Editing a nanobody against a glyoxalase family protein

The target is a glyoxalase/bleomycin resistance/extradiol dioxygenase family protein from Paenibacillaceae.

Target sequence: MAEFYPMPMFVKLNVRDLEKSVKWYREAVGFEAVFVMQGMAHLRGAKYQDVMLLAGGAADEEKGIGVVINFSTDDIESLADQARNAKAEIVEGPVIRPWNAKELVIQDIDGYIITFSAPIDIHKKFDEAIDGIR

Starting nanobody: QVQLVESGGGSVQAGGSLRLSCAASGYTSSIRLVAWFRQAPGKGDERVAVIHTIIGGTNYADSVKGRFTISQDNAKNTVYLQMNSLKPEDTALYYCASKRYGGGPGEYDNWGQGTQVTVSS

Folding the sequences together gives this model.
């Protein structure tokens, strides 16, 4: 019997315009709709990288306050090129961080901050990577 | 409603430095991104730098990377552009813009009137 991994989690994001956000996520960051129904789109970038977009809610509410969404990628330079070609709002990066990662920080069209991280040394474990900074 | 006012422009010889200021007033709590744009004679607009006012991240155009630095003083509602190692090609009208969310790098909610920077040989 395969081990059960309770790791699959995803975020649900209230968005101002569902159609525009689905298009933005596909074009800017390569997330494709897996399942769409009225007022909702479930998107996937890679295994365990799911985002659910939800229409509705108060139009003028600030979004993305106090939260940053992090995803891993195995090719951050290609992702940065895709985001630039889609004219996405790249806030920072690609930039090298002291925790064995290169990061790309993007603001989506509703103001949610998404960070994509790629390991610099793929053989280094997390605890090993942060030993030099703790 | 946000108003943006630039200052600090002027004339300088190549190799020199200038610091531009973008002072914001009005509904400044809505500002999430501030960017510096420039428009050279006969050219389209170029976004040279952007800063996210909350997370502090910055991004630069390749043409200015390593020479220009964007920074902020949130207590003064002001964003700065430090321009070092200036070249004649940097001659342009420099203006700041702000946005809350949405759009791409050229889609900003508020725009300043601009300040002229002239770099002579």
């Amino acid at each position: 019997m395969a081990e059960f991994y309770p790791m699959p989690m995803f975020v649900k994001l209230n968005v101002r315009d569902l159609e525009k956000s689905v298009k933005w996520y596909r074009e800017a960051v390569g997330f494709e709709a897996v399942f769409v129904m009225q007022g909702m789109a479930h998107l996937r970038g890679a295994k365990y990288q799911d985002v659910m977009l939800l229409a509705g809610g108060a139009a003028d509410e600030e979004k993305g306050i106090g939260v940053v969404i992090n995803f891993s990628t195995d090719d951050i330079e290609s992702l940065a090129d895709q985001a630039r070609n889609a004219k996405a709002e790249i806030v920072e990066g690609p930039v090298i961080r002291p925790w064995n990662a290169k990061e790309l920080v993007i603001q989506d069209i509703d103001g949610y901050i998404i960070t994509f991280s790629a390991p610099i040394d793929i053989h280094k474990k997390f605890d090993e990577a942060i030993d030099g900074i703790r | 409603q946000v108003q943006l006012v630039e200052s600090g422009g002027g004339s300088v010889q190549a190799g020199g430095s200038l610091r531009l200021s973008c002072a914001a007033s009005g509904y400044t709590s809505s500002i999430r991104l501030v960017a510096w744009f420039r428009q050279a004679p006969g050219k389209g607009d170029e976004r040279v730098a952007v800063i996210h006012t909350i997370i502090g991240g910055t991004n630069y155009a390749d043409s200015v990377k390593g020479r220009f630095t964007i920074s902020q003083d949130n207590a003064k509602n002001t964003v700065y552009l430090q321009m070092n190692s200036l070249k004649p090609e940097d001659t342009a009208l420099y203006y700041c813009a702000s946005k809350r969310y949405g759009g791409g790098p050229g889609e900003y909610d508020n725009w300043g009137q601009g300040t002229q920077v002239t770099v002579s040989s």

The site combines charged loops (R16, D60 to E62, K87, E89, D110) with a patch formed by V91, Q107 and I113. Numbering is sequential along each chain, without an antibody scheme. All structures are computed rather than measured, and each edit's effect is inferred from the predicted interface. Each candidate is made from, and compared with, the incumbent, the best design so far. Edited residues are the nanobody's, and the partners they touch are the target's.

1. Problem: G104 in CDR3 only grazes K87 and E89. What does G104Y do? Solution: It is predicted to impair binding, and no reliable pose emerges. The loop, as it stands, may be unable to accommodate a large ring.

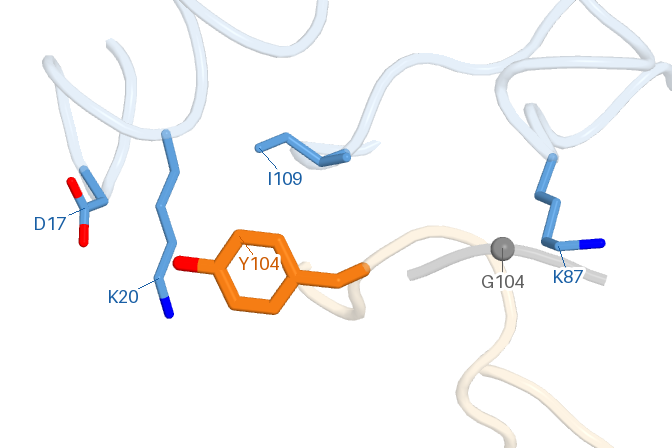
G104Y overlaid on the earlier pose near D17, K20, K87 and I109, with the old side chain gray, the new one orange and target residues blue. Dashes in these pictures mark polar contacts in a single prediction; the text follows the consensus of the predictions, so the two can differ.

2. Problem: In CDR3, R100 forms a salt bridge with E62 and a hydrogen bond to the D60 backbone, while G103 brushes I109. How does R100S+G103L fare? Solution: The pair is predicted to impair binding greatly, leaving the pose uncertain. Lost charge pairing or a crowded loop could be responsible.

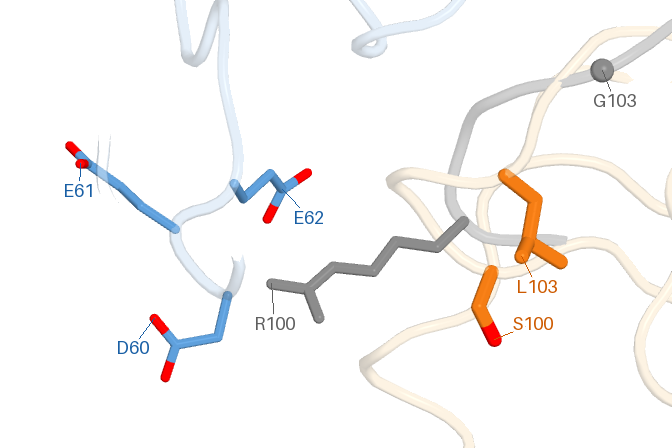
R100S+G103L with target D60, E61 and E62.

3. Problem: K99 in CDR3 lies against E89 and pairs with its charge. What follows from K99S? Solution: Binding is predicted to be impaired, with no dependable pose. Serine, short and neutral, presumably cannot replace the salt bridge.

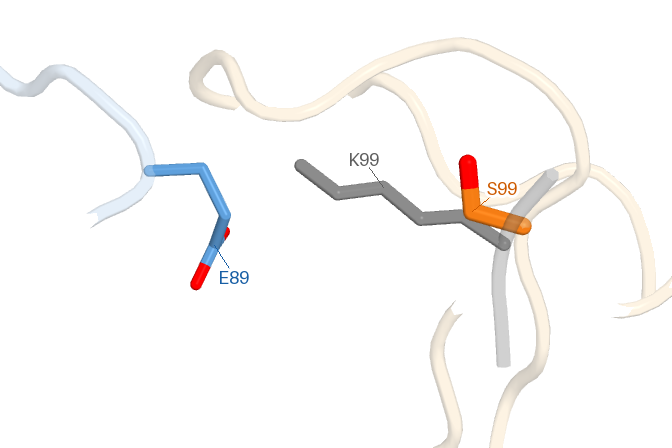
K99S with target E89.

4. Problem: Y101 in CDR3 rests against R16 and D110 and hydrogen-bonds to R16, while G104 skims K87 and E89. What about Y101F+G104E? Solution: Together they are predicted to impair binding, and the pose is unresolved. Losing the hydroxyl or adding an acid near E89 might hurt, but neither is isolated.

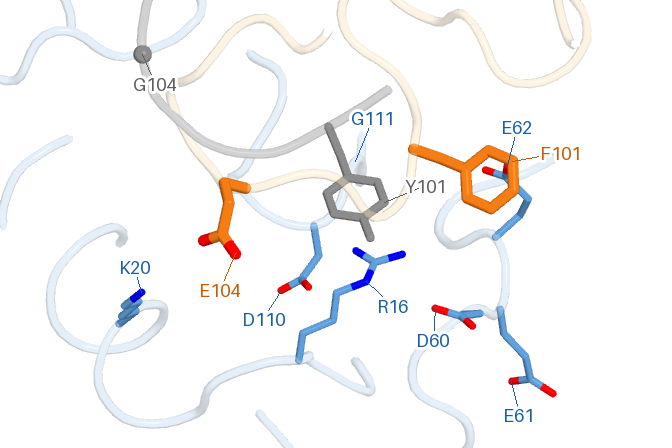
Y101F+G104E overlaid on the earlier pose near target R16, E62 and D110.

5. Problem: G57 in CDR2 lightly touches V91 and E92. What is the effect of G57P? Solution: A large impairment of binding is predicted, without a trustworthy pose. Proline may distort the backbone that neighboring T58 uses to bond with V91.

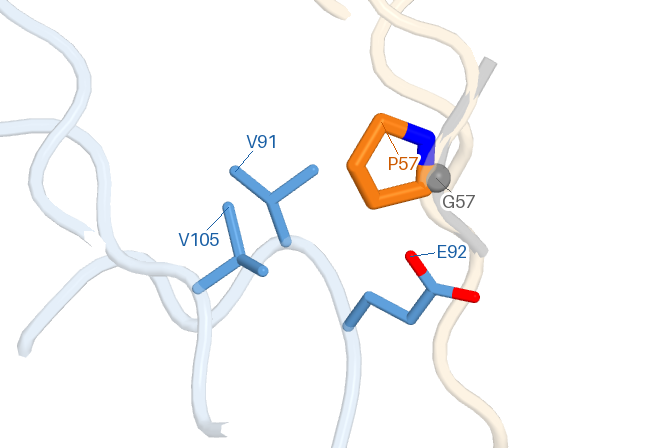
G57P overlaid on the earlier pose near target V91, E92 and V105.

6. Problem: P105 in CDR3 sits against K87. What happens with P105A? Solution: This edit is predicted to improve binding and enters the incumbent. A105 bonds backbone to backbone with K87, as does the nanobody's G103 with E89, and its R32 reaches the G111 backbone. Unlike proline, alanine has an amide hydrogen to donate, and it probably lets the loop settle closer.

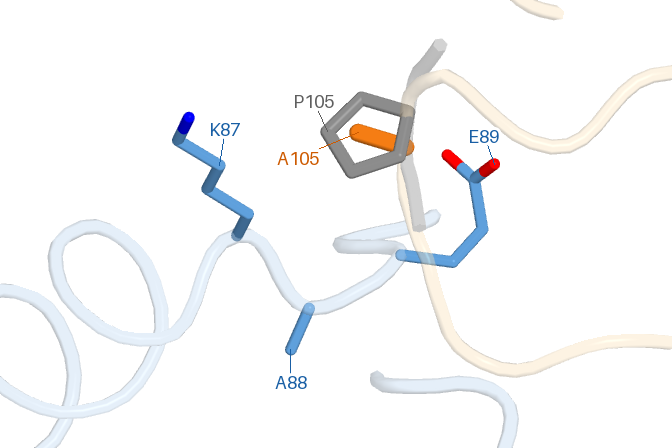
P105A with target K87, A88 and E89.

7. Problem: H52 in CDR2 contacts V91 and I113 and hydrogen-bonds to Q107. How does H52N compare? Solution: It is predicted to impair binding severely, and no clear pose results. Asparagine can hydrogen-bond, but likely covers this hydrophobic patch less well than the ring.

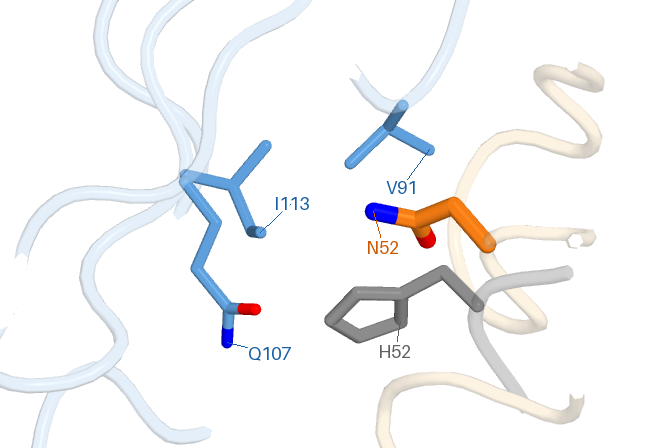
H52N with target V91, Q107 and I113.

8. Problem: G104, now beside A105, still only grazes K87 and E89. What does G104Y do here? Solution: This time it is predicted to improve binding greatly, and it joins P105A in the incumbent. Y104 packs against the target's helical W24, although the nanobody's R32 loses its bond to G111. Only position 105 differs from candidate 1, so removing proline apparently lets the ring reach its partner.

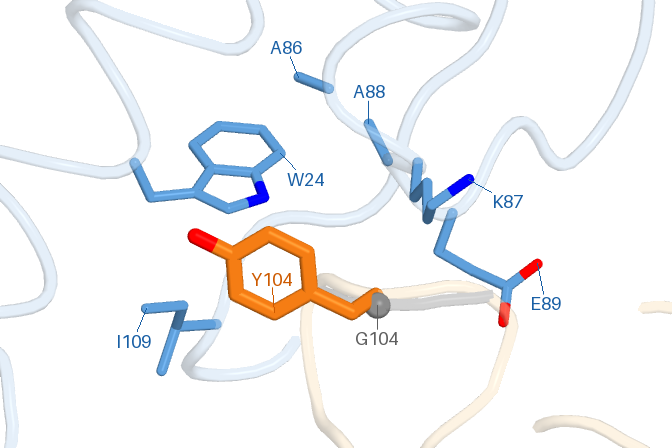
G104Y with target W24, K87, E89 and I109.

9. Problem: G106 in CDR3 has no lasting target contact. What comes of G106D? Solution: The change is predicted to impair binding. D106 gains a salt bridge with K87, but the nanobody's G102 loses its bonds to Q107 and I109 as it and G103 form new ones with D108. The rearranged loop may cost more than the charge pair returns.

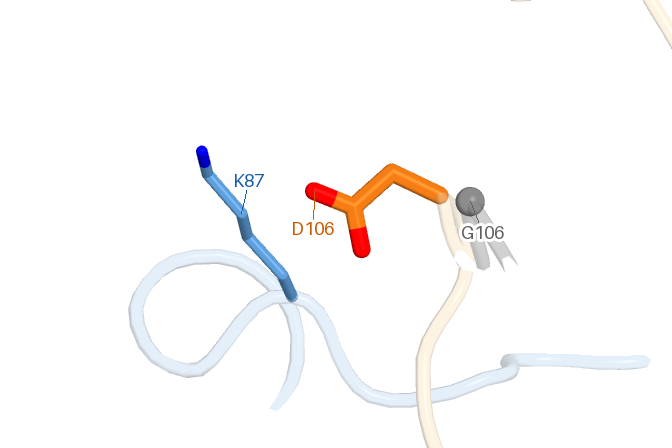
G106D with target K87.

10. Problem: L33 in CDR1 leans on E89. How does L33Y perform? Solution: Impaired binding is predicted. Y33 touches E89 and V91 and hydrogen-bonds to Q107, but the nanobody's T58, G102 and Y108 lose bonds to V91, I109 and E89, respectively. Despite new bonds elsewhere, the bulky ring seems to displace useful neighbors.

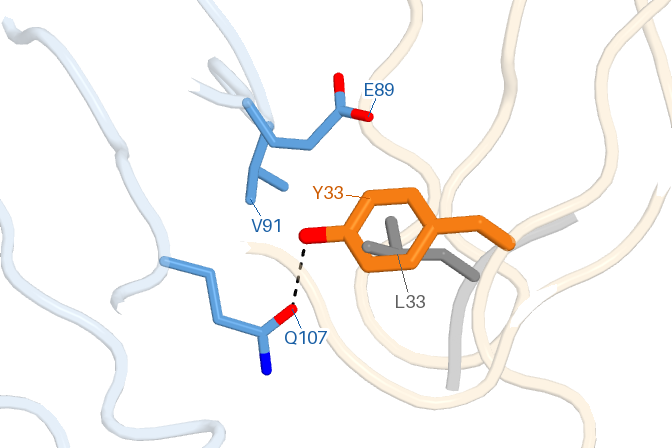
L33Y with target E89, V91 and Q107.

11. Problem: R32 in CDR1 makes a salt bridge with E62. What does R32N bring? Solution: It is predicted to impair binding sharply. N33 is not involved; the new N32 scarcely reaches E62, and CDR3's backbone bonds rearrange. This acidic loop probably needs a long, positive partner.

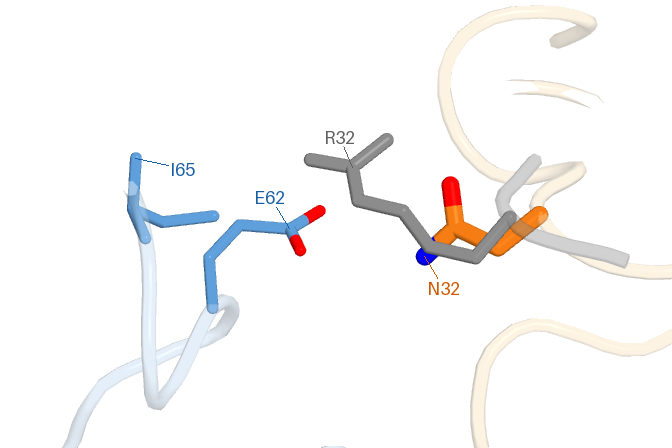
R32N with target E62 and I65.

12. Problem: The backbone of G103 in CDR3 bonds with W24 and E89. What results from G103I? Solution: Binding is predicted to be heavily impaired. The pose shifts, I103 merely brushes I109, and the nanobody's K99 loses its salt bridge with E89. A branched side chain likely prevents the close backbone approach that glycine allows.

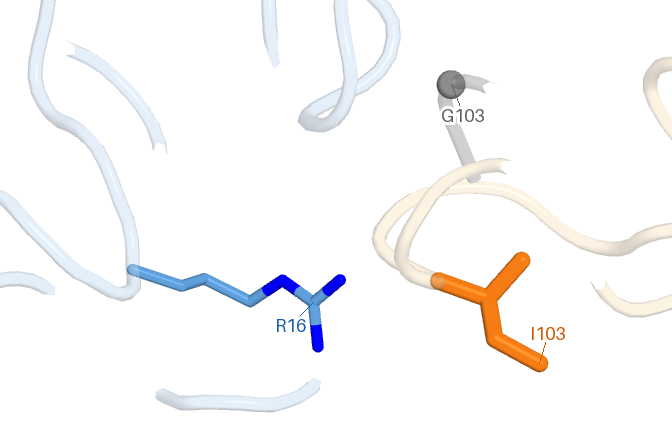
G103I near target R16, with the old binder overlaid on the new pose.

13. Problem: V50 in CDR2 makes faint contact with E89 and I90. What is the outcome of V50D? Solution: The prediction is greatly impaired binding. D50 puts a negative charge beside E89, and the nanobody's Y108 and T58 lose their bonds to E89 and V91. Repulsion is the likely cause.

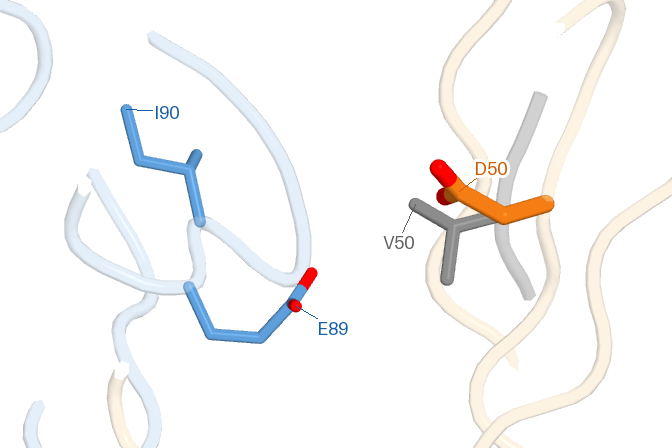
V50D with target E89 and I90.

14. Problem: R32 pairs with E62, and I55 in CDR2 nestles against V91 and I113. How does R32K+I55L fare? Solution: These edits are predicted to impair binding badly, yielding no credible pose. Charge and hydrophobicity are preserved, so reach or shape may matter, though either edit could be responsible.

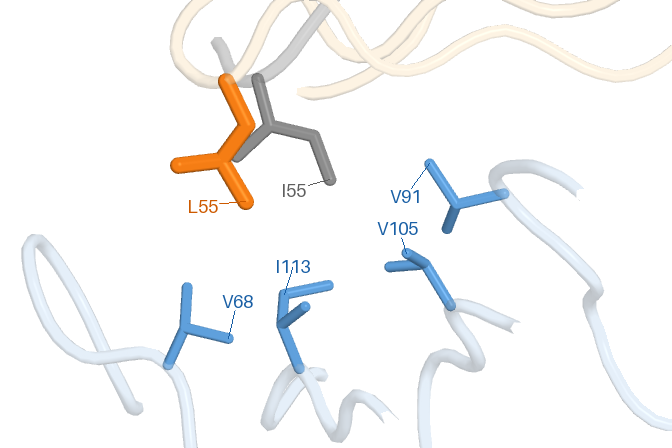
I55L with target V68, V91, V105 and I113.

15. Problem: L33 leans on E89, while the nanobody's E107 in CDR3 has no persistent target contact. What does L33N+E107D do? Solution: The pair is predicted to improve binding, and both enter the incumbent. N33 hydrogen-bonds to the target's Q107, and D107 remains out of steady contact. Asparagine may supply that bond without tyrosine's bulk, but neither edit is tested alone.

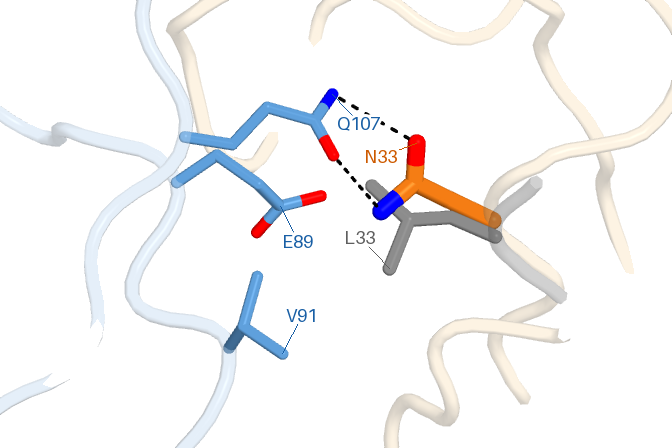
L33N with target E89, V91 and Q107.

The best design overall is L33N+G104Y+P105A+E107D. It has a confidently modelled interface and is predicted to improve binding greatly over the start.

Final nanobody: QVQLVESGGGSVQAGGSLRLSCAASGYTSSIRNVAWFRQAPGKGDERVAVIHTIIGGTNYADSVKGRFTISQDNAKNTVYLQMNSLKPEDTALYYCASKRYGGYAGDYDNWGQGTQVTVSS

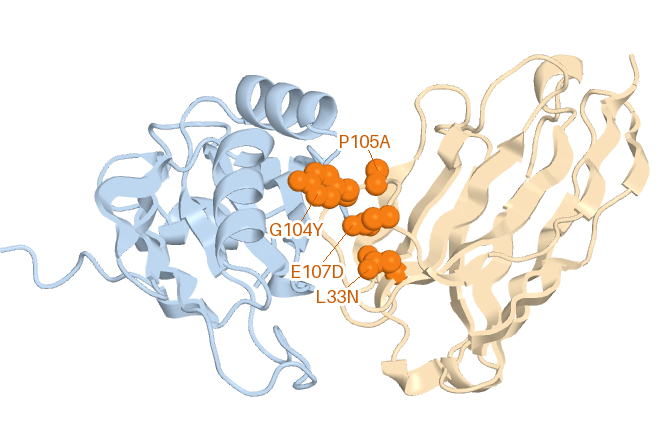
The final complex, with the target pale blue, the binder pale orange and the changed side chains as orange spheres.

For this target, the predictions favor positive partners for its acids: the nanobody's R32 for E62, and its R47 and K99 for E89. They favor keeping H52 and I55 over the target's V91 patch, with the T58 backbone bonded alongside. A small polar residue at nanobody position 33 appears to suit the target's Q107. R100 and Y101 remain against the target's D60 and R16, though neither is edited alone.

In CDR3, the predictions favor glycine at 103 and 106, and tyrosine at 104 against the target's W24, provided alanine replaces proline at 105. They disfavor proline at 57, an acid at 50, bulk at 33 or 103, and short neutral residues at 32, 52 or 99. A new contact seems worthwhile only when the surrounding backbone bonds largely survive.